# A nanobody against a Grx4-family glutaredoxin

How does a binder fit a surface where charged side chains lie among aromatic and aliphatic ones? Covering nonpolar groups is generally favorable, but burying a charge costs it its water, so neighboring positions can need quite different chemistry. The target here is a monothiol glutaredoxin of the Grx4 family from a Euryarchaeota archaeon.

Target sequence: MTEFNWTPDELQAIVDEHLIVLFMKGTPEAPQCGFSNRAAQVLNQLAHPYASVNILTDRIAIPSVCQWSDFPTMPQVFVGGELIGGSDIALEMLQSGELKSMVSEARESRGMPGDWTQES

Starting nanobody: QVQLVESGGGLVQAGGSLRLSCTASGRISDNYLMAWFRQAPGKEREFLATVDELLGSAYYMDSVKGRFTISRDKGKNTVYLQMDSLKPEDTAVYYCTAAYRSYGSRDYWGQGTQVTVSS

The predicted pose of the binder on its target:
């Protein structure tokens, strides 16, 4: 992408292209907020690949993402193109098993095996 | 409104120890996560550790795990960073932060305290 303008179409394309997307402050390896770190650690425990988008790279990123998703805070976790919530919700869903189930269903809807634990 | 004041920085020889304190003023609620960052000259800020009860009370980046200990004094709105086995590469300005759940506008930072580790 030679230019990224944080438009709804561009944001939708990201969450459609990647099974799991994390919008966060910083990166999973160098988080810039404790809540963003929590979300990254939840996804790391899930052991499924995910894309991360550092919303601190552009001053318009946060308001653009929040307006498009209709969710007012960072981080934001998407599975199968659907917002599941921020770090608190993602952690609760990991602990309950709902996050694994949602990822399995999203994989199957895209023609992949529902279980990924044998792919590493 | 949250104001953060760090203290405890200074000059120490390699292998030595320092304890940093960060006291928050104003209202601090369970919606804030307290953390420590550092920034060495010419480098980006580095996240070090956070008090996050949902991640098991304390979480550490690998660069400091086993050498640094973060703790919180529940009655005083104070967070500590105990730094042991200090190395010259730990030389940096250390910042206390309070991150609020809302985006961007609610992250609070102290002014920082200098830690210098001599060989």
């Amino acid at each position: 992408m030679t230019e990224f303008n944080w438009t709804p179409d561009e944001l939708q394309a990201i969450v459609d292209e990647h099974l799991i997307v994390l919008f966060m402050k910083g990166t999973p390896e160098a988080p810039q907020c404790g809540f963003s770190n929590r979300a990254a650690q939840v996804l790391n425990q899930l052991a499924h690949p995910y894309a991360s988008v550092n919303i601190l790279t552009d001053r318009i990123a946060i308001p653009s993402v929040c307006q498009w998703s209709d969710f007012p805070t960072m981080p934001q976790v998407f599975v199968g193109g659907e917002l599941i919530g921020g770090s608190d919700i993602a952690l609760e869903m990991l602990q309950s098993g709902e996050l694994k189930s949602m990822v399995s269903e999203a994989r199957e809807s895209r023609g992949m095996p529902g279980d990924w634990t044998q792919e590493s | 409104q949250v104001q953060l004041v760090e203290s405890g920085g200074g000059l120490v020889q390699a292998g030595g120890s320092l304890r940093l304190s960060c006291t928050a003023s104003g209202r601090i609620s369970d919606n804030y996560l307290m953390a420590w960052f550092r920034q060495a000259p010419g480098k980006e800020r580095e996240f070090l550790a956070t008090v996050d009860e949902l991640l098991g009370s304390a979480y550490y980046m690998d660069s400091v795990k086993g050498r640094f200990t973060i703790s919180r004094d529940k009655g005083k709105n104070t967070v500590y960073l105990q730094m042991d086995s200090l190395k010259p590469e730990d030389t940096a300005v250390y910042y206390c932060t309070a991150a609020y759940r809302s985006y961007g506008s609610r992250d609070y930072w102290g002014q920082g305290t200098q830690v210098t580790v001599s060989s």

Every structure and outcome below is a computed prediction, untested by experiment. Numbering runs sequentially along each chain, not by an antibody scheme. Mutations are always in the nanobody, and each mutant is built from and compared with the incumbent, the best design so far.

## The loops around target F35 and R38

Problem: What happens when I28L in CDR1 accompanies A99V in CDR3?

Solution: The mutant is inferior by the score. I28 has no steady contact, while A99 rests against target F35. Valine might crowd that spot, but the mutant cannot be placed reliably, and either mutation could be responsible.

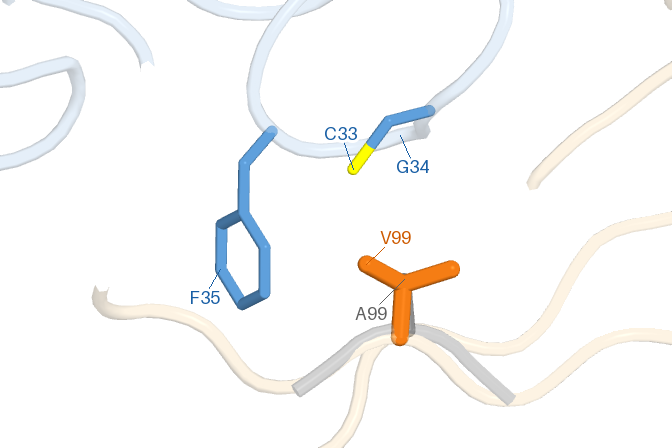
A99V, overlaid on the earlier pose near target C33, G34 and F35, with the old side chain gray, the new orange and the target blue. In every panel, a dashed line is a polar contact in that particular model; the text counts only contacts that most of the models share.

Problem: How does L55E in CDR2 fare?

Solution: It is far inferior by the score. L55 lies against target R38 and Q41. Glutamate might seem a natural partner for arginine, yet no convincing complex emerges, suggesting that leucine's nonpolar contact matters more.

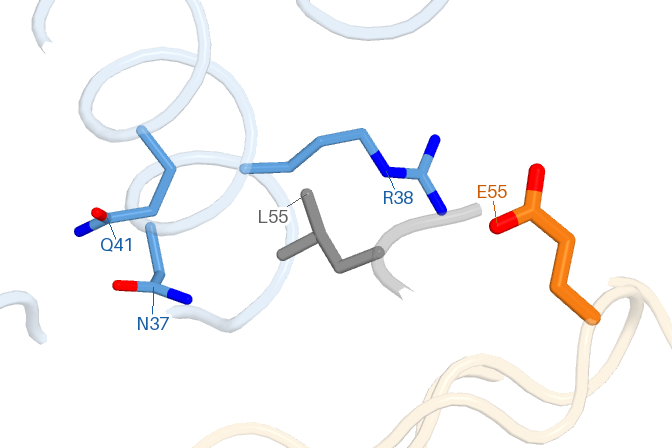
L55E, overlaid on the earlier pose near target N37, R38 and Q41.

Problem: What does A99D do in CDR3?

Solution: The score rates it far superior, and it becomes the incumbent. Aspartate keeps alanine's contact with target F35 and adds C33. Nanobody Y59 reaches target P31 but loses its hydrogen bond to Q41. These modest shifts do not explain so large a gain.

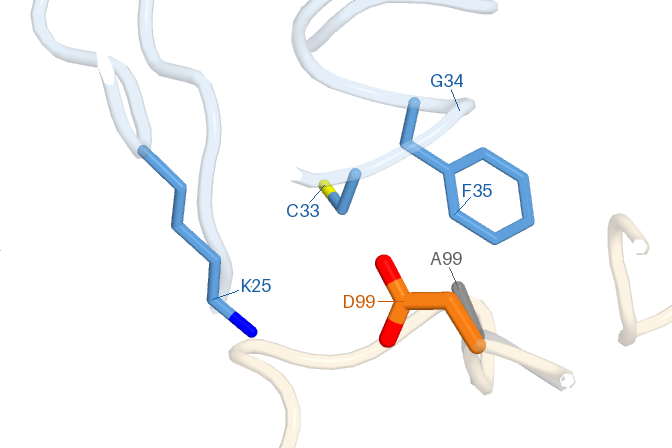
A99D with target K25, C33, G34 and F35.

Problem: What comes of pairing N31L in CDR1 with G104N in CDR3?

Solution: This pair is far inferior by the score. N31 only grazes target F35, and G104 target K25, yet the mutant's pose is uncertain. Loop shape may be at stake, since glycine permits unusual backbone angles.

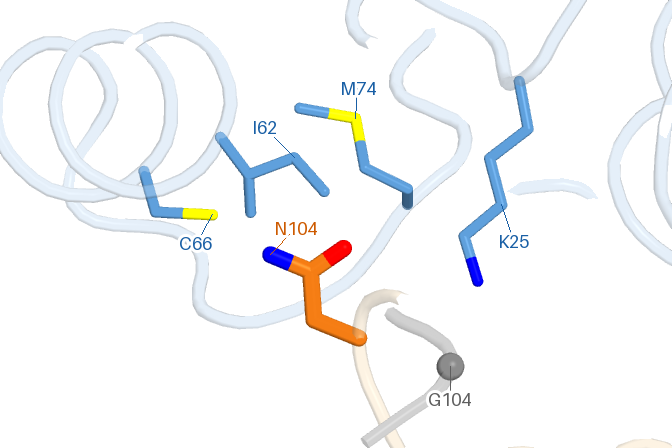
G104N, overlaid on the earlier pose near target K25, I62, C66 and M74.

## CDR3 and the patch around target S87 and L91

Problem: How do two acidic mutations in CDR3, R101E and Y103D, compare?

Solution: Superior by the score, this mutant takes over as incumbent. R101 forms a salt bridge with target D88 but sits near the like charge of target R38. E101 keeps the contact with target F35, adds P75, and hydrogen-bonds to S87 and its backbone, although it now neighbors the negative D88.

D103 largely gives up tyrosine's packing on target P72 and T73, while nanobody S102 gains a backbone hydrogen bond with target M74. The new bonds plausibly outweigh the lost salt bridge, but the two mutations share the credit.

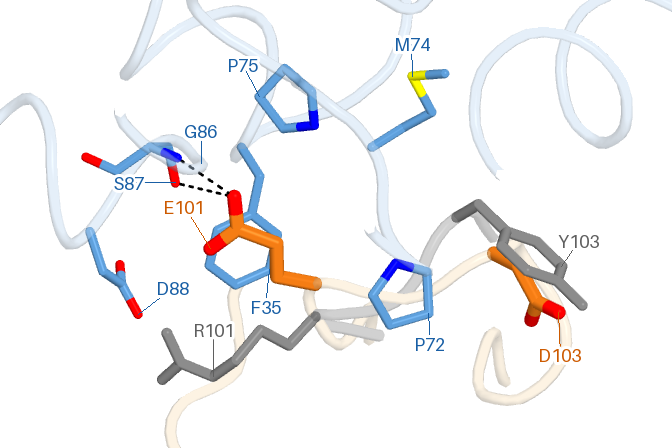
R101E and Y103D with target F35, P72, M74, P75, G86, S87 and D88.

Problem: What follows from L54M in CDR2 with S102I in CDR3?

Solution: The result is inferior by the score. Methionine covers target R38 and L91 as leucine does, whereas I102 loses the backbone bond to target M74. Its branched side chain may shift the loop.

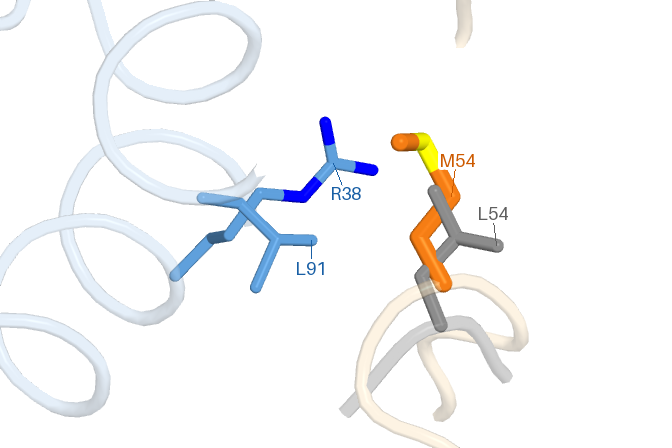
L54M with target R38 and L91.

## The surface over target G34

Problem: Where do L33N in CDR1 and T50G in CDR2 leave the design?

Solution: They leave it far inferior by the score. N33 retains target G34 but loses F35, and G50 lacks threonine's contact with target G34. The bond to target M74 also disappears. Thinner packing is a plausible cause.

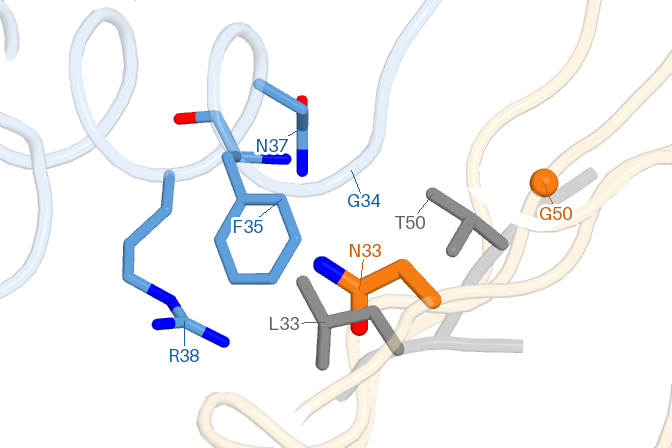
L33N and T50G with target G34, F35, N37 and R38.

Problem: How does L33M in CDR1 work with L54I in CDR2?

Solution: By the score, the mutant is inferior. M33 adds target R38 to its contacts with G34 and F35, but I54 keeps only R38, losing L91. The bond to target M74 is absent too, so these losses may offset methionine's longer reach.

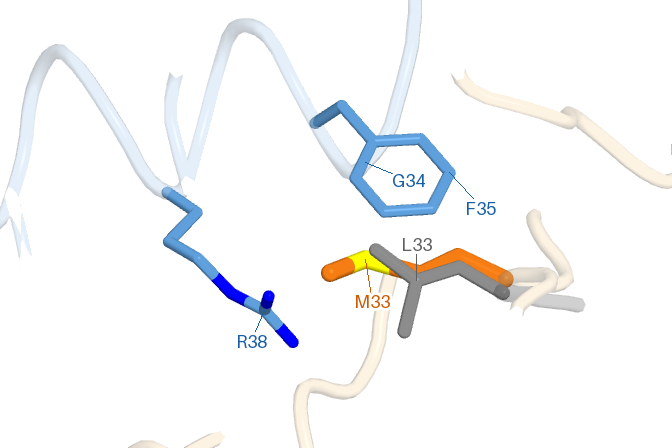
L33M with target G34, F35 and R38.

Problem: What about L33S in CDR1 and S102G in CDR3?

Solution: The score is about level, and the incumbent stays. S33 still touches target G34 and F35 and hydrogen-bonds to the G34 backbone. G102 trades the M74 bond for one between its backbone and target K25. New polar contacts may compensate for the smaller side chains.

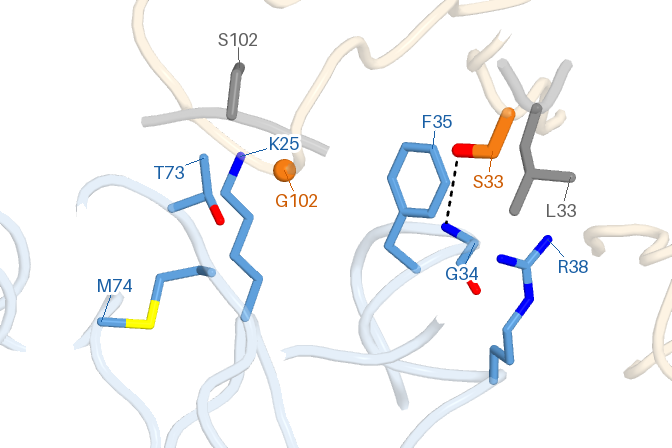
L33S and S102G with target K25, G34, F35, R38, T73 and M74.

## CDR2 at the target's R38 helix, and the CDR3 loop

Problem: What is the effect of L54F in CDR2 plus D99P in CDR3?

Solution: The mutant proves far inferior by the score, with no dependable pose. L54 fits against target R38 and L91, and D99 lightly touches target C33 and F35. Phenylalanine's bulk or proline's rigid backbone could disturb either fit.

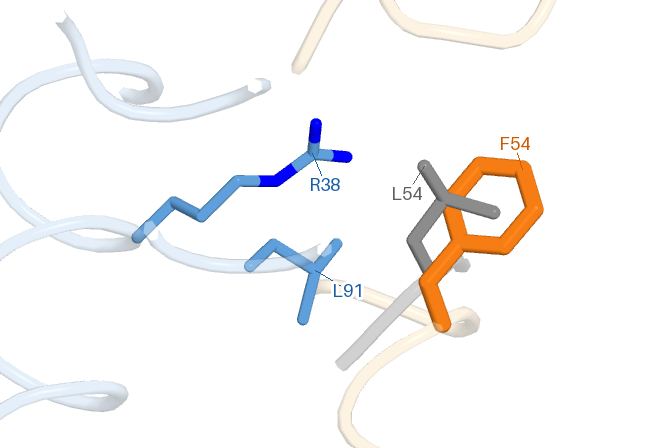
L54F with target R38 and L91.

Problem: How do L55F in CDR2 and G104R in CDR3 perform?

Solution: The score marks them far inferior. F55 keeps target Q41 but loses R38, and R104 finds no steady partner where glycine brushes target K25. Being hydrophobic may not suffice at position 55, though the arginine clouds that inference.

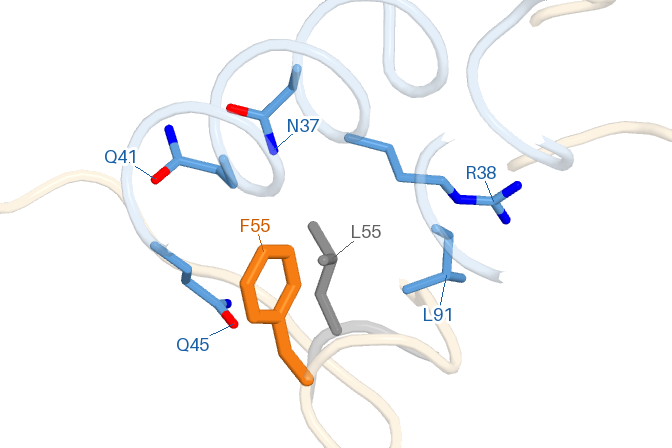
L55F with target N37, R38, Q41, Q45 and L91.

Problem: What results from D52I in CDR2 and S102P in CDR3?

Solution: A mutant far inferior by the score results, and its placement is unreliable. Isoleucine cannot reproduce D52's salt bridge with target R38. Proline has no amide hydrogen and may disrupt the backbone pairing with target M74.

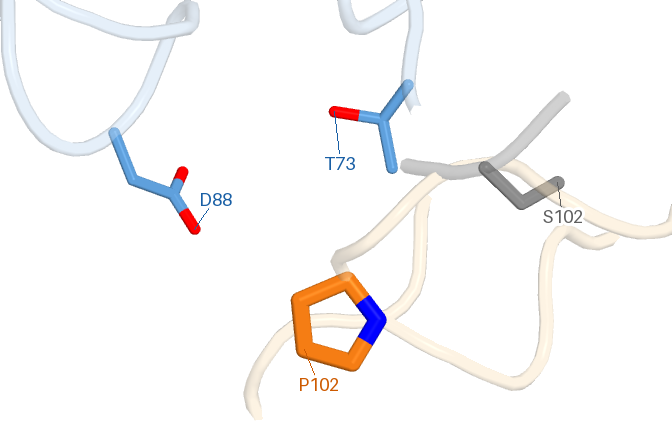
S102P, overlaid on the earlier pose near target T73 and D88.

Problem: How does CDR3 respond to D103F and G104Q?

Solution: This combination scores as inferior. D103 only skims target I62, P72 and T73, whereas F103 packs against C66 and P72 and forms a backbone bond with P72. Q104, like glycine, just brushes target K25. Nanobody F47 and T50 lose contacts along target Q32 to G34, so the local gain may cost fit elsewhere.

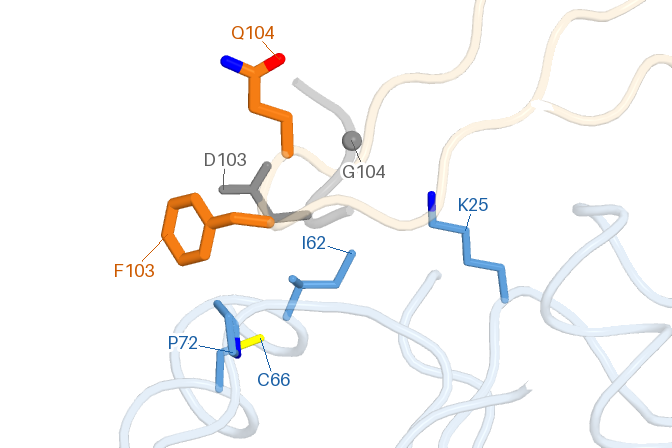
D103F and G104Q with target K25, I62, C66 and P72.

Problem: What does L55N alone do in CDR2?

Solution: It ends up far inferior by the score. Asparagine is near leucine's size but polar, and it loses target Q41 while scarcely reaching R38 and L91. Together with the glutamate and phenylalanine mutants, this suggests a need for both leucine's shape and its nonpolar surface.

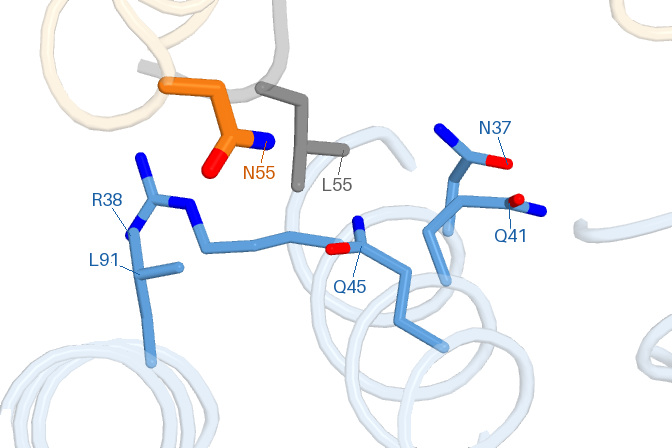
L55N with target N37, R38, Q41, Q45 and L91.

Problem: How does Y59F in CDR2 combine with S102D in CDR3?

Solution: The pair is superior by the score and becomes the incumbent. Y59 lies on target A30 and P31, while F59, lacking the hydroxyl, settles against N37 and Q41. D102 preserves the backbone bond with target M74. Better ring packing could contribute, but neither mutation is tested alone.

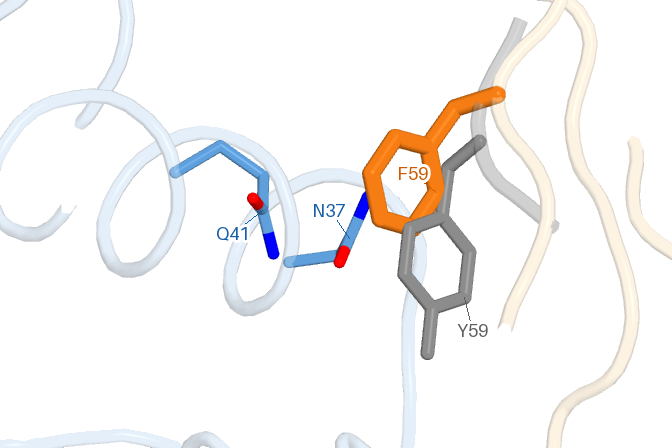
Y59F with target N37 and Q41, the old binder overlaid on the new pose.

Problem: What happens with D52Q in CDR2?

Solution: The score finds it far inferior. The salt bridge with target R38 dwindles to a faint touch. Nanobody L54 and L55 both lose target R38, and L55 also loses Q41. Aspartate probably holds the arginine where the leucines can cover it.

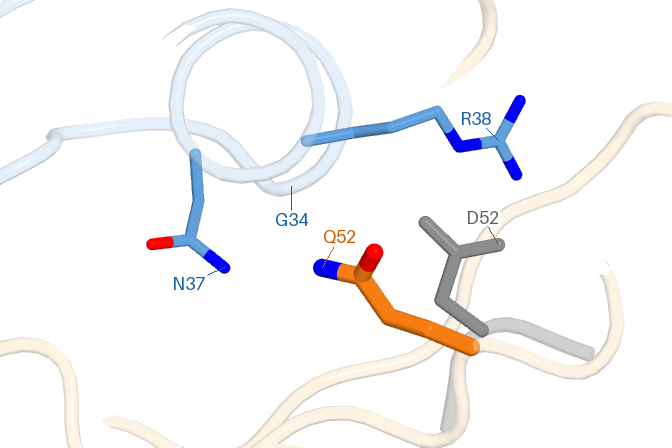
D52Q with target G34, N37 and R38.

## The edges of the CDR3 footprint

Problem: How do N31V in CDR1 and Y100I in CDR3 turn out?

Solution: Together they are far inferior by the score. V31 loses a slight contact with target F35, and I100 grazes F35 but no longer K25. D99 also loses target C33, and E101 loses F35 and P75, so the original residues may support their neighbors.

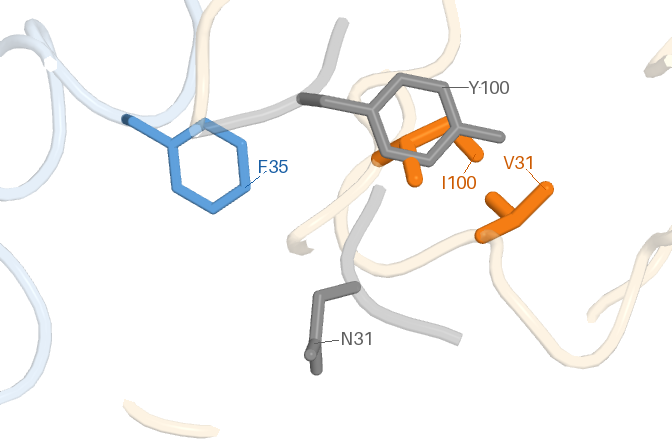
Y100I and N31V with target F35.

Problem: What does D103Y, restoring the starting residue in CDR3, do?

Solution: By the score, it is far inferior. Tyrosine packs against target I62, P63, C66 and P72 and forms a backbone bond with P72, much more than aspartate offers. However, E101 loses its packing on target P75 and S87 and its bond to the S87 backbone. The ring appears to draw the loop away from a more valuable site.

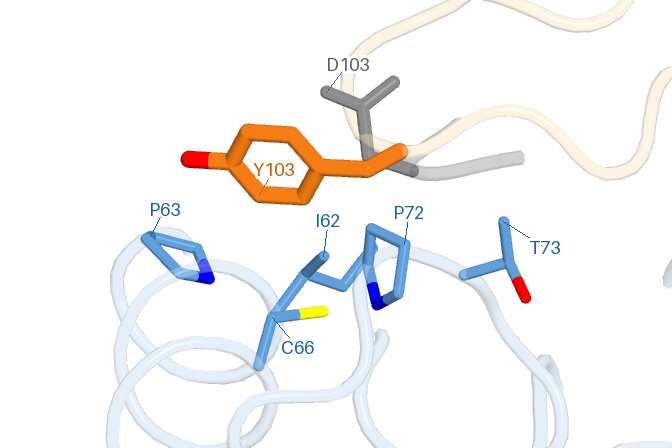
D103Y with target I62, P63, C66, P72 and T73.

## The whole interface

The best design carries A99D, R101E, Y103D, Y59F and S102D. It is far superior to the start by the score, and its interface is predicted with confidence.

Final nanobody: QVQLVESGGGLVQAGGSLRLSCTASGRISDNYLMAWFRQAPGKEREFLATVDELLGSAFYMDSVKGRFTISRDKGKNTVYLQMDSLKPEDTAVYYCTADYEDDGSRDYWGQGTQVTVSS

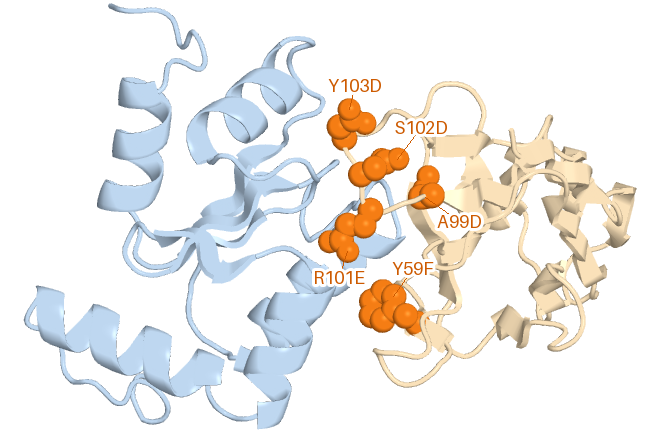
The final complex, with the target pale blue, the binder pale orange and the mutated side chains as orange spheres.

The predictions favor surrounding target R38 with a charged partner, D52, and two leucines, L54 and L55, which also reach target L91 and Q41. Nanobody F59 packs beside them on target N37 and Q41. L33 covers target G34 and F35, though serine is tolerated there alongside S102G. Framework F37, F47 and M61 provide hydrophobic contact around target P31 and Q32.

In CDR3, they favor acidic residues: D99 by target C33, E101 hydrogen-bonded to target S87, D102 pairing its backbone with target M74, and a lightly engaged D103. D107 keeps its salt bridge with target K25.

They disfavor removing the charge at nanobody position 52, making 55 polar, or putting an aromatic ring at 103 once E101 is present. More tentatively, since these mutations come in pairs, they argue against proline in CDR3 and against replacing N31, Y100 or G104.